How can a small protein hold on to a surface that is oily in one place and charged in the next? The target here, an ATPase from Arthrobacter or possibly one domain of it, offers aromatic and aliphatic side chains, acidic strands, basic helix residues and loop backbone. A partner must pay for stripping water from each polar group it covers. The candidate is a 71-residue minibinder.

Target sequence: MSGLFSHAAPEPAGGGTGADIRASVRVPADVADAFSGFTEHLHLWWPGAELSVWGAGSFFDLEGGVFVETSADDEEAVWAEVIEREDQREGHRAVSLLWRHRPGPFPATTVELSFDGVGGAAPATTVDLVHGGWPREEGPDGLRGRYEGFWPLALAKYARFMGGAV

Starting binder: RRRRRRRLTRRERARERLKLLLEGDPKFALRLLRFAEDPDLADFVFDVLAKVFRKNGLRREEREVRRRRRR

Predicted structure:
Amino acid sequence: MSGLFSHAAPEPAGGGTGADIRASVRVPADVADAFSGFTEHLHLWWPGAELSVWGAGSFFDLEGGVFVETSADDEEAVWAEVIEREDQREGHRAVSLLWRHRPGPFPATTVELSFDGVGGAAPATTVDLVHGGWPREEGPDGLRGRYEGFWPLALAKYARFMGGAV
Amino acid sequence: RRRRRRRLTRRERARERLKLLLEGDPKFALRLLRFAEDPDLADFVFDVLAKVFRKNGLRREEREVRRRRRR
Repeated sequence: MSGLFSHAAPEPAGGGTGADIRASVRVPADVADAFSGFTEHLHLWWPGAELSVWGAGSFFDLEGGVFVETSADDEEAVWAEVIEREDQREGHRAVSLLWRHRPGPFPATTVELSFDGVGGAAPATTVDLVHGGWPREEGPDGLRGRYEGFWPLALAKYARFMGGAV
Repeated sequence: RRRRRRRLTRRERARERLKLLLEGDPKFALRLLRFAEDPDLADFVFDVLAKVFRKNGLRREEREVRRRRRR
């Protein structure tokens, strides 16, 4: 170990250093269908009772690069914005979201999703989620911990929508 | 006074995409009914399936879908 750098990662430039939240499922669908099921059909599987502004009656949709919750009274809350998308590669899709948690001043974090086809006769896709960028100075008081429990539950519902985990 | 012709809401656009998927893959649609937790969405899926079964002469399946929808 020498100088200002060690074998540990370099100090992050302006980002948070809270531990990433990771979740993963494998679904019995090809990459295009797994990606579409996540990005175009959120309203069918999103667990609104677990994470929403207006509860289980809310409508969730990712359209035009914006992840929006709509109430029964047509009020809207922006949860996230797409900041990167990879959808041209064979066997792979990805989307990165600037995640805003709720309408309000909480610092944004990043949710990254990757969809990687599994070789074989039957279609299958591994879906990996990483929720990172947690602010150092806030710690994980409730909000990060809430997402630690939420993402595995959400991916389990998504996998059931897609035909069950494999 | 002006009407917004042909303007679909987010819900309507999502339902149109779903309708096309259900019409193209009725077996997927049947699996979706086991998952649908939103009553309004379930009603929409039932309506599309009943039409698909009717179009294809699948009267028993159509009646079963309509029976399940009652409750």

All structures and outcomes below are computed predictions, and real binding may differ. Every substitution is in the binder, and each round is compared with the reference, the best design so far. The first reference is the starting binder, which has no reliable position on the target and so no assignable contacts.

Round 1 changes Arg11 in the binder's first helix and Arg31 and Glu37 in its second. Would p.Arg11Asn + p.Arg31His + p.Glu37Trp disrupt binding?

Prediction: No, binding looks about the same, and the reference stays. His31 hydrogen-bonds to the backbone of target Phe161 and rests against Met162, while Asn11 and Trp37 only graze target Phe59 and Arg160, respectively. These contacts bring no clear advantage.

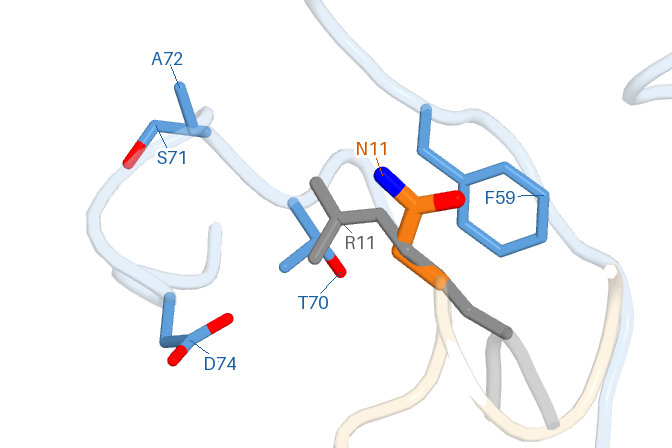
The p.Arg11Asn site with target Phe59, Thr70, Ser71, Ala72 and Asp74; close-ups show the old side chain in gray, the new in orange and target residues in blue. In every panel, a dashed line is a polar contact in that particular model; a bond that most other predictions lack is treated as absent in the text.

Round 2 puts a branched hydrocarbon in place of Arg17 in the first helix. Should p.Arg17Ile be considered a gain-of-binding variant?

Prediction: No, it loses binding and is dropped. Neither design docks reliably, so contacts cannot say why.

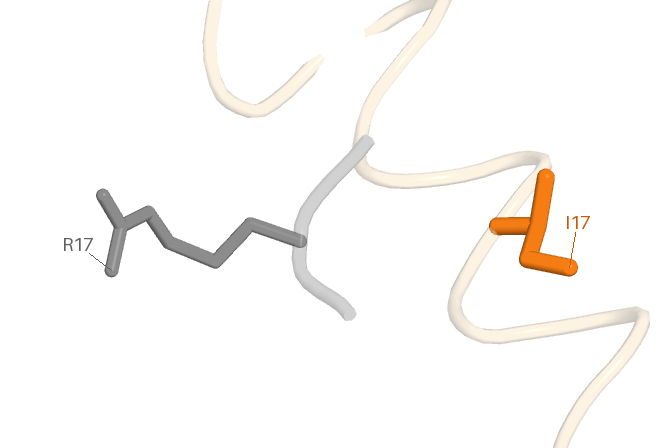
The p.Arg17Ile site, with the old binder overlaid on the new pose and no target residue near enough to draw.

Round 3 removes the charge of Arg10, early in the same helix. True or false: p.Arg10Val makes the binder weaker.

Prediction: True, it becomes weaker and is set aside. Valine suits helices less well than arginine, which may matter, but there is no dependable interface to inspect.

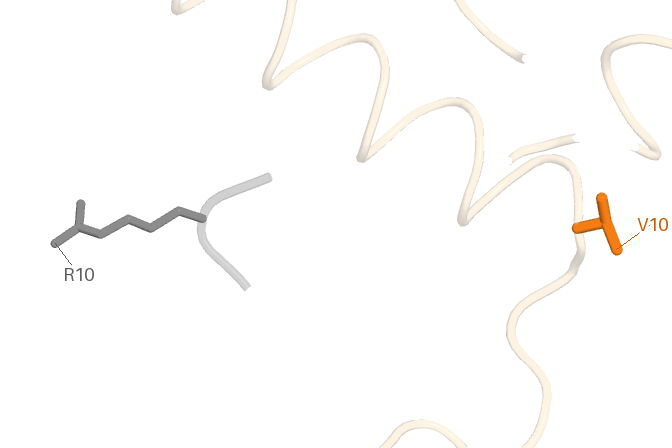
The p.Arg10Val site, with the old binder overlaid on the new pose and no target residue within drawing range.

Round 4 alters Arg17 and Leu21, a turn apart in the first helix. Would p.Arg17Ala + p.Leu21Pro disrupt binding?

Prediction: Yes, binding suffers, and the reference stands. The placement remains uncertain. Proline lacks the amide hydrogen that a helix uses for bonding, but its effect cannot be separated from the loss of Arg17.

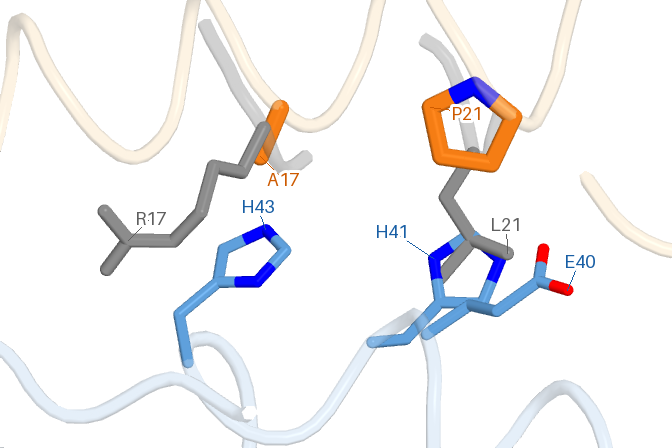
The p.Arg17Ala + p.Leu21Pro sites near target Glu40, His41 and His43, with the old binder overlaid on the new pose.

Round 5 introduces aromatic rings at Ala14 and Leu18 in the first helix and at Leu41 in a loop. Should p.Ala14Phe + p.Leu18Tyr + p.Leu41Phe count as a gain-of-binding variant?

Prediction: No, the change is roughly neutral and is not kept. The added hydrophobic bulk does not settle the binder onto a site.

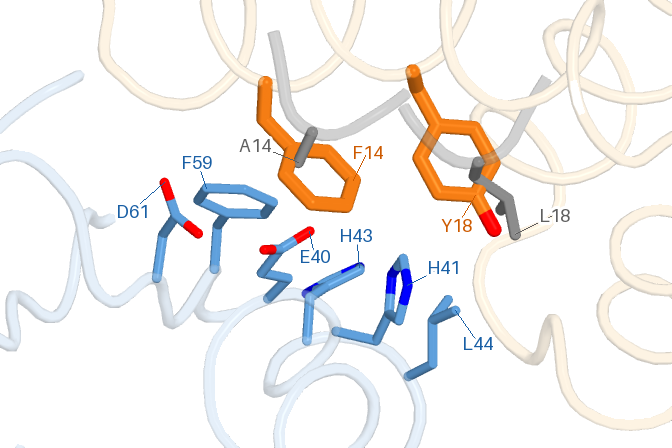
The p.Ala14Phe + p.Leu18Tyr sites near target His41, His43, Leu44, Phe59 and Asp61.

Round 6 replaces Arg17 along with Arg60 in the fourth helix. True or false: p.Arg17Thr + p.Arg60Glu weakens binding.

Prediction: True, and both are discarded. No reliable pose explains the loss, though every replacement of Arg17 so far has accompanied a decline.

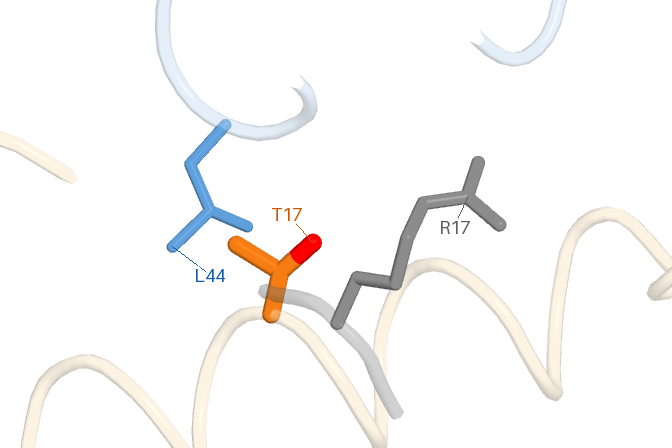
The p.Arg17Thr site near target Leu44, with the old binder overlaid on the new pose.

Round 7 removes an arginine from the first helix at position 11 and adds one at 18. Would p.Arg11His + p.Leu18Arg disrupt binding?

Prediction: Yes, binding falls, leaving the start as the reference. Moving the charge yields no trustworthy complex, and either substitution could be responsible.

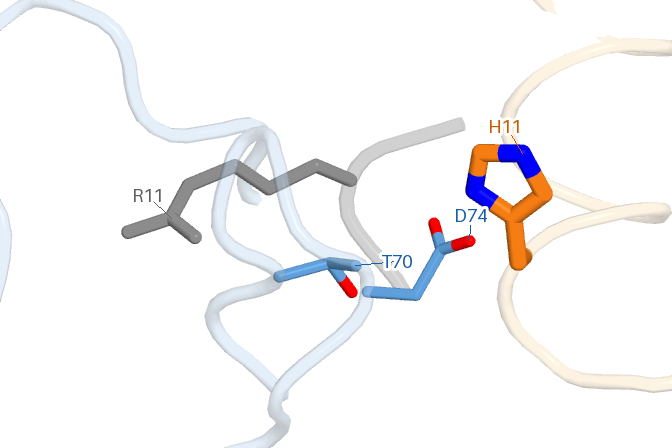
The p.Arg11His site near target Thr70 and Asp74, with the old binder overlaid on the new pose.

Round 8 changes Arg6 in the opening loop and Phe35 and Asp38 in the second helix. Should p.Arg6Glu + p.Phe35Ile + p.Asp38Glu be considered a gain-of-binding variant?

Prediction: Yes, it gains greatly and becomes the reference. The binder now has a defined position, with Ile35 against target Phe161, Glu38 brushing target Lys157, and Glu6 holding no lasting contact. A hydrocarbon beside a ring and an acid near a lysine are sensible pairings, but no single substitution can take the credit.

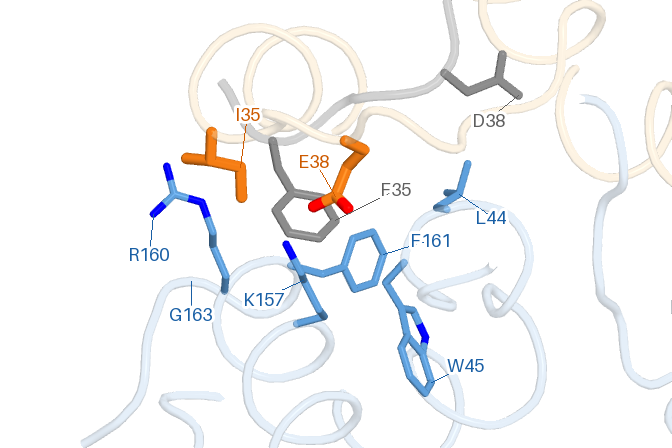
The p.Phe35Ile + p.Asp38Glu sites with target Leu44, Trp45, Lys157, Arg160 and Phe161.

Round 9 trims Val45 in the binder's third helix, which lies against target Leu44. True or false: p.Val45Ala makes the binder weaker.

Prediction: True, much weaker, so valine stays. Ala45 keeps no stable contact and the binder shifts. Its Arg10 loses a salt bridge to target Asp61 and a hydrogen bond to the Val66 backbone, and its Arg11 lets go of the target Ser71 backbone. Valine's extra bulk probably helps seat the binder.

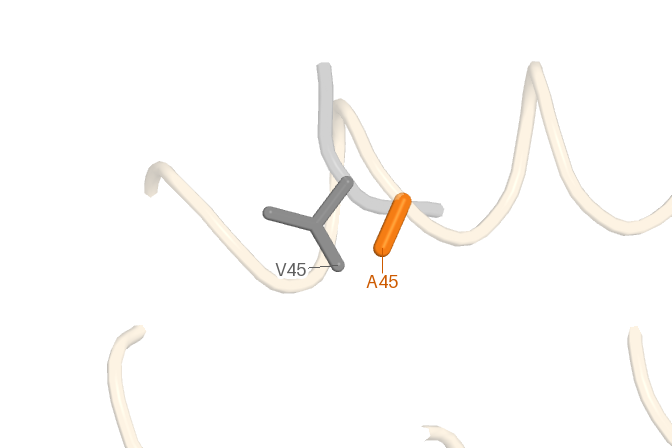
The p.Val45Ala site, with the old binder overlaid on the new pose and no target residue close enough to show.

Round 10 neutralizes three binder residues. Arg11 lies on target Phe59, bonds to the Ser71 backbone and pairs with Asp74; Arg17 forms salt bridges with target Asp61 and Glu63; Glu37 skims target Arg160. Would p.Arg11Leu + p.Arg17Gln + p.Glu37Ala disrupt binding?

Prediction: Yes, severely, and the variant is dropped. The defined pose disappears. Losing positive charge opposite the acidic strands is a plausible cause, although the substitutions are not tested separately.

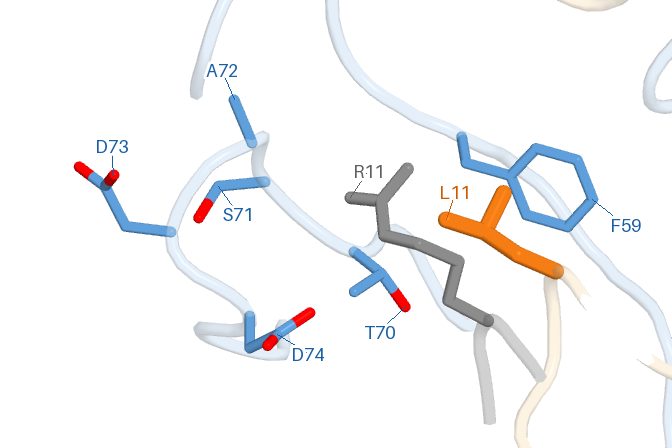
The p.Arg11Leu site with target Phe59, Thr70, Ser71, Ala72 and Asp74.

Round 11 changes Ile35, which meets target Phe161, Glu38, which brushes target Lys157, and Leu41, which rests on target Leu44. Should p.Ile35Thr + p.Glu38Asp + p.Leu41Ile count as a gain-of-binding variant?

Prediction: No, it loses heavily and the reference holds. Thr35 and Asp38 have no persistent partners, and Ile41 hardly reaches target Leu44. Binder Arg10 trades target Asp61 and Val66 for Glu76, while Arg11 loses its bridge to target Asp74. Added polarity, shorter reach and altered branching may each loosen the fit.

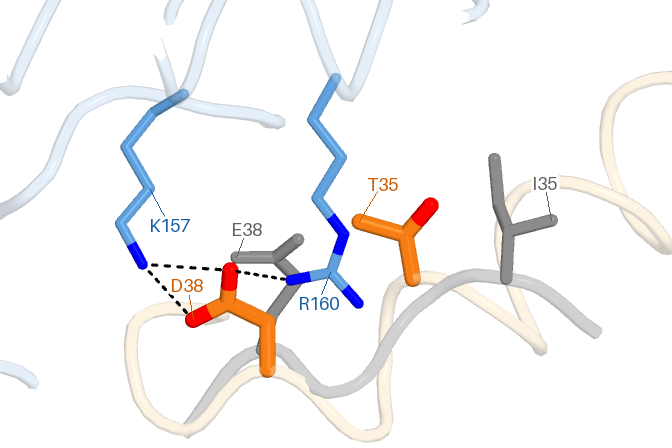
The p.Ile35Thr + p.Glu38Asp sites near target Lys157 and Arg160, with the old binder overlaid on the new pose.

Round 12 places an amide at loop residue Leu41, which is still against target Leu44. True or false: p.Leu41Asn weakens binding.

Prediction: True, by a wide margin, and it is not kept. The binder no longer docks reliably. In this background it apparently depends on the leucine's hydrophobic contact, which asparagine cannot replace.

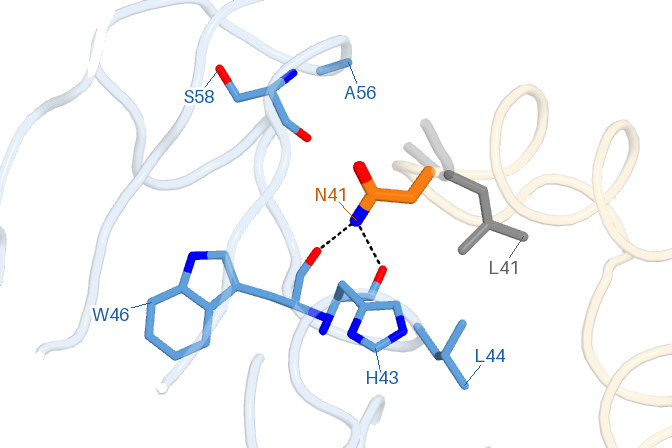
The p.Leu41Asn site with target His43, Leu44, Trp46, Ala56 and Ser58.

Round 13 changes Arg15 in the first helix and Pro39 in the loop after the second, neither of which has a lasting target contact. Would p.Arg15Ala + p.Pro39Ser disrupt binding?

Prediction: No, it enhances binding and becomes the reference. Ala15 makes no stable contact and Ser39 only grazes target Leu44. Nearby, however, the backbone of binder Glu38 now hydrogen-bonds to target Lys157, and binder Asp40 settles against target Pro47. Removing proline's ring may let the loop fit more closely, though Ala15 could also contribute.

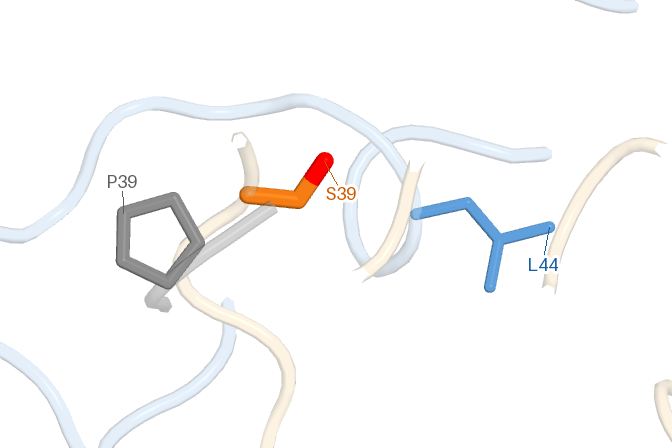
The p.Pro39Ser site beside target Leu44.

Round 14 returns to Ile35, against target Phe161, and Leu41, against target Leu44. Should p.Ile35Phe + p.Leu41Asn be considered a gain-of-binding variant?

Prediction: Yes, it gains binding, and both are carried forward. The restored Phe35 nestles among target Trp45, Lys157, Arg160 and Phe161. Asn41 hydrogen-bonds to the target His43 backbone and lies against Phe59. Binder Ser39 bonds to the target Leu44 backbone, and Ala14 meets target His43.

Binder Arg10 and Arg11 swap and shed partners as in round 11, so those changes alone need not mean weaker predicted binding. Asn41 fared badly in round 12, but it now accompanies Ala15, Ser39 and Phe35. Perhaps the freer loop and larger ring position its amide to bond. The value of a substitution can depend on its neighbors.

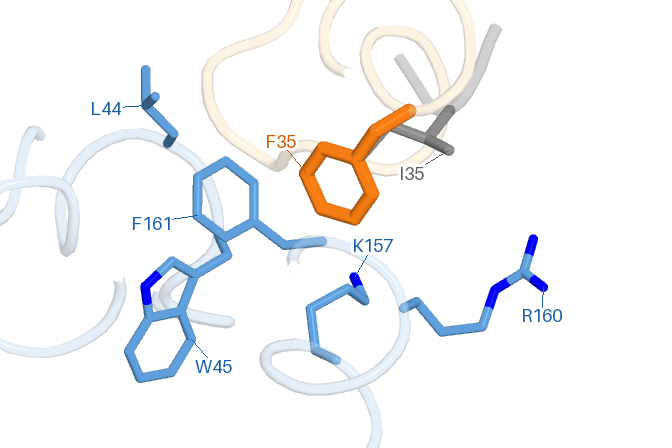
The p.Ile35Phe site with target Leu44, Trp45, Lys157, Arg160 and Phe161.

Round 15 enlarges Ala14, whose methyl group in the first helix meets target His43 and Phe59. True or false: p.Ala14Ile makes the binder weaker.

Prediction: False, it becomes stronger and is the new reference. Ile14 keeps those partners and also reaches target Asp61, probably filling space that alanine left empty. Binder Thr9 now meets target Asp74, Arg10 returns from target Glu76 to Asp61, and Arg11 bonds to the target Gly57 backbone. Binder Arg13 loses packing against target Glu63, and Arg17 gives up its bridge to target Asp61.

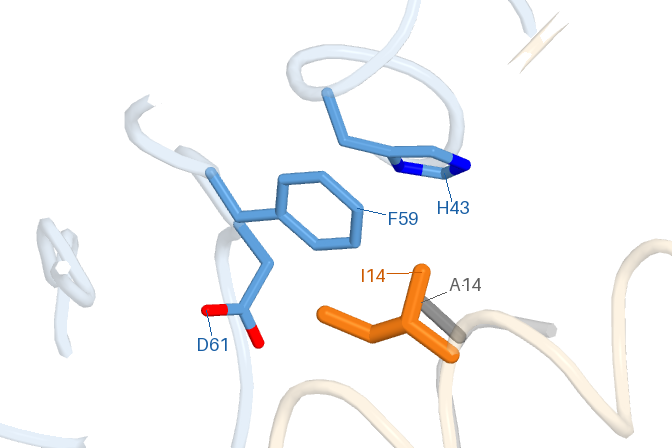
The p.Ala14Ile site with target His43, Phe59 and Asp61.

Round 16 shortens Arg10, which lies against target Asp61 and Val68 and forms salt bridges with Asp61 and Glu63. Would p.Arg10Ser disrupt binding?

Prediction: No, binding looks largely undisturbed, and the reference stays. Ser10 just brushes target Thr70 and Asp74, while binder Arg11 loses contacts with target Thr70 and Ser71. The salt bridges seem to add little here, perhaps because water competes for exposed charges.

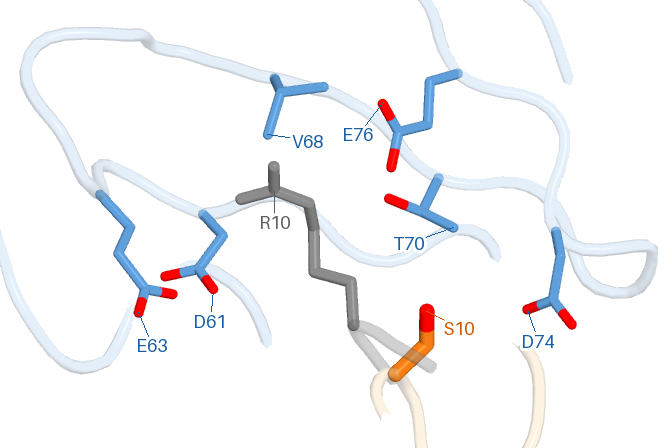
The p.Arg10Ser site with target Asp61, Glu63, Val68, Thr70, Asp74 and Glu76.

Round 17 spans the first two helices. Arg11 bonds to the backbone of target Gly57 and Thr70 and lies along Phe59 and Thr70 to Ala72. Arg31 bonds to the target Phe161 backbone and rests on Met162, and Phe35 sits among target Trp45, Lys157, Arg160 and Phe161. Should p.Arg11Tyr + p.Arg31Leu + p.Phe35Val count as a gain-of-binding variant?

Prediction: No, it loses a great deal and is discarded. No reliable pose remains. Tyrosine cannot reproduce arginine's bonding, leucine's side chain donates no hydrogen bond, and valine covers less than phenylalanine. Any of these could contribute.

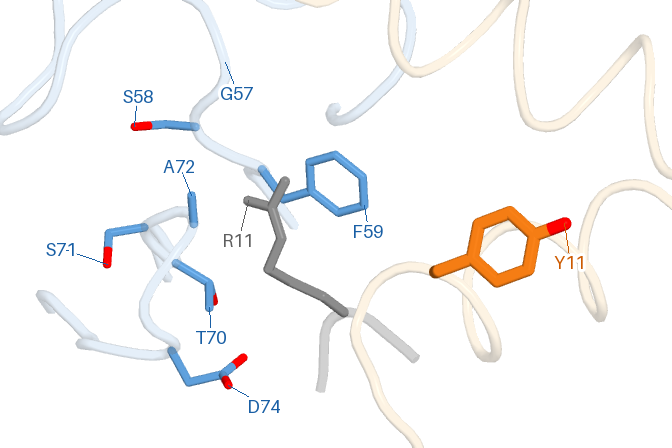
The p.Arg11Tyr site with target Gly57, Phe59, Thr70, Ser71 and Ala72, with the variant overlaid on the earlier design's pose.

The best design overall is that of round 15, p.Arg6Glu + p.Ala14Ile + p.Arg15Ala + p.Asp38Glu + p.Pro39Ser + p.Leu41Asn, with position 35 back at phenylalanine. It is predicted to bind far better than the start, through a confidently modelled interface.

Final binder: RRRRRERLTRRERIAERLKLLLEGDPKFALRLLRFAEESDNADFVFDVLAKVFRKNGLRREEREVRRRRRR

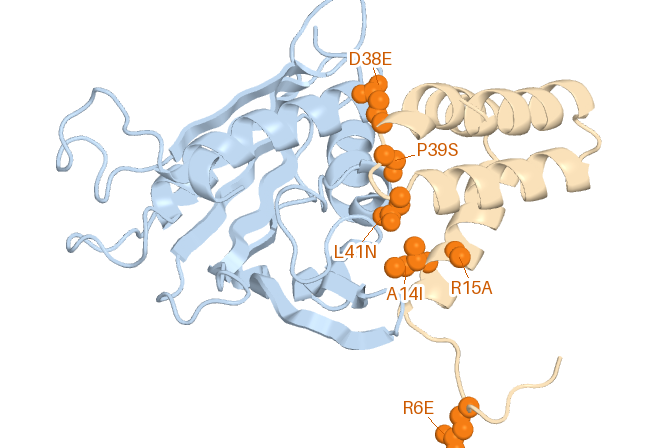
The final complex, with the target pale blue, the binder pale orange and side chains that differ from the start as orange spheres.

What does this target want? The predictions favor hydrophobic cover for its Leu44 and Phe161, supplied by binder Leu18, Phe28, Leu32 and Phe35, and for its Phe59, supplied by binder Ile14 and Phe44. Isoleucine over alanine at 14 is the clearest individual gain. They also favor a polar binder loop: Ser39, Asp40 and Asn41 hydrogen-bond to target backbone, while Glu38 and Asp40 pair with target Arg160 and Lys157, respectively. Binder Arg11 and Arg31 donate further bonds to target backbone, and Arg10 and Arg13 face the acidic strands, though Arg10 can give way to serine at little predicted cost.

The predictions argue against shrinking binder Val45, against combinations that put threonine or valine at 35 or remove Arg11 or Arg17 from a docked design, and against installing Asn41 without the surrounding changes that appear to support it.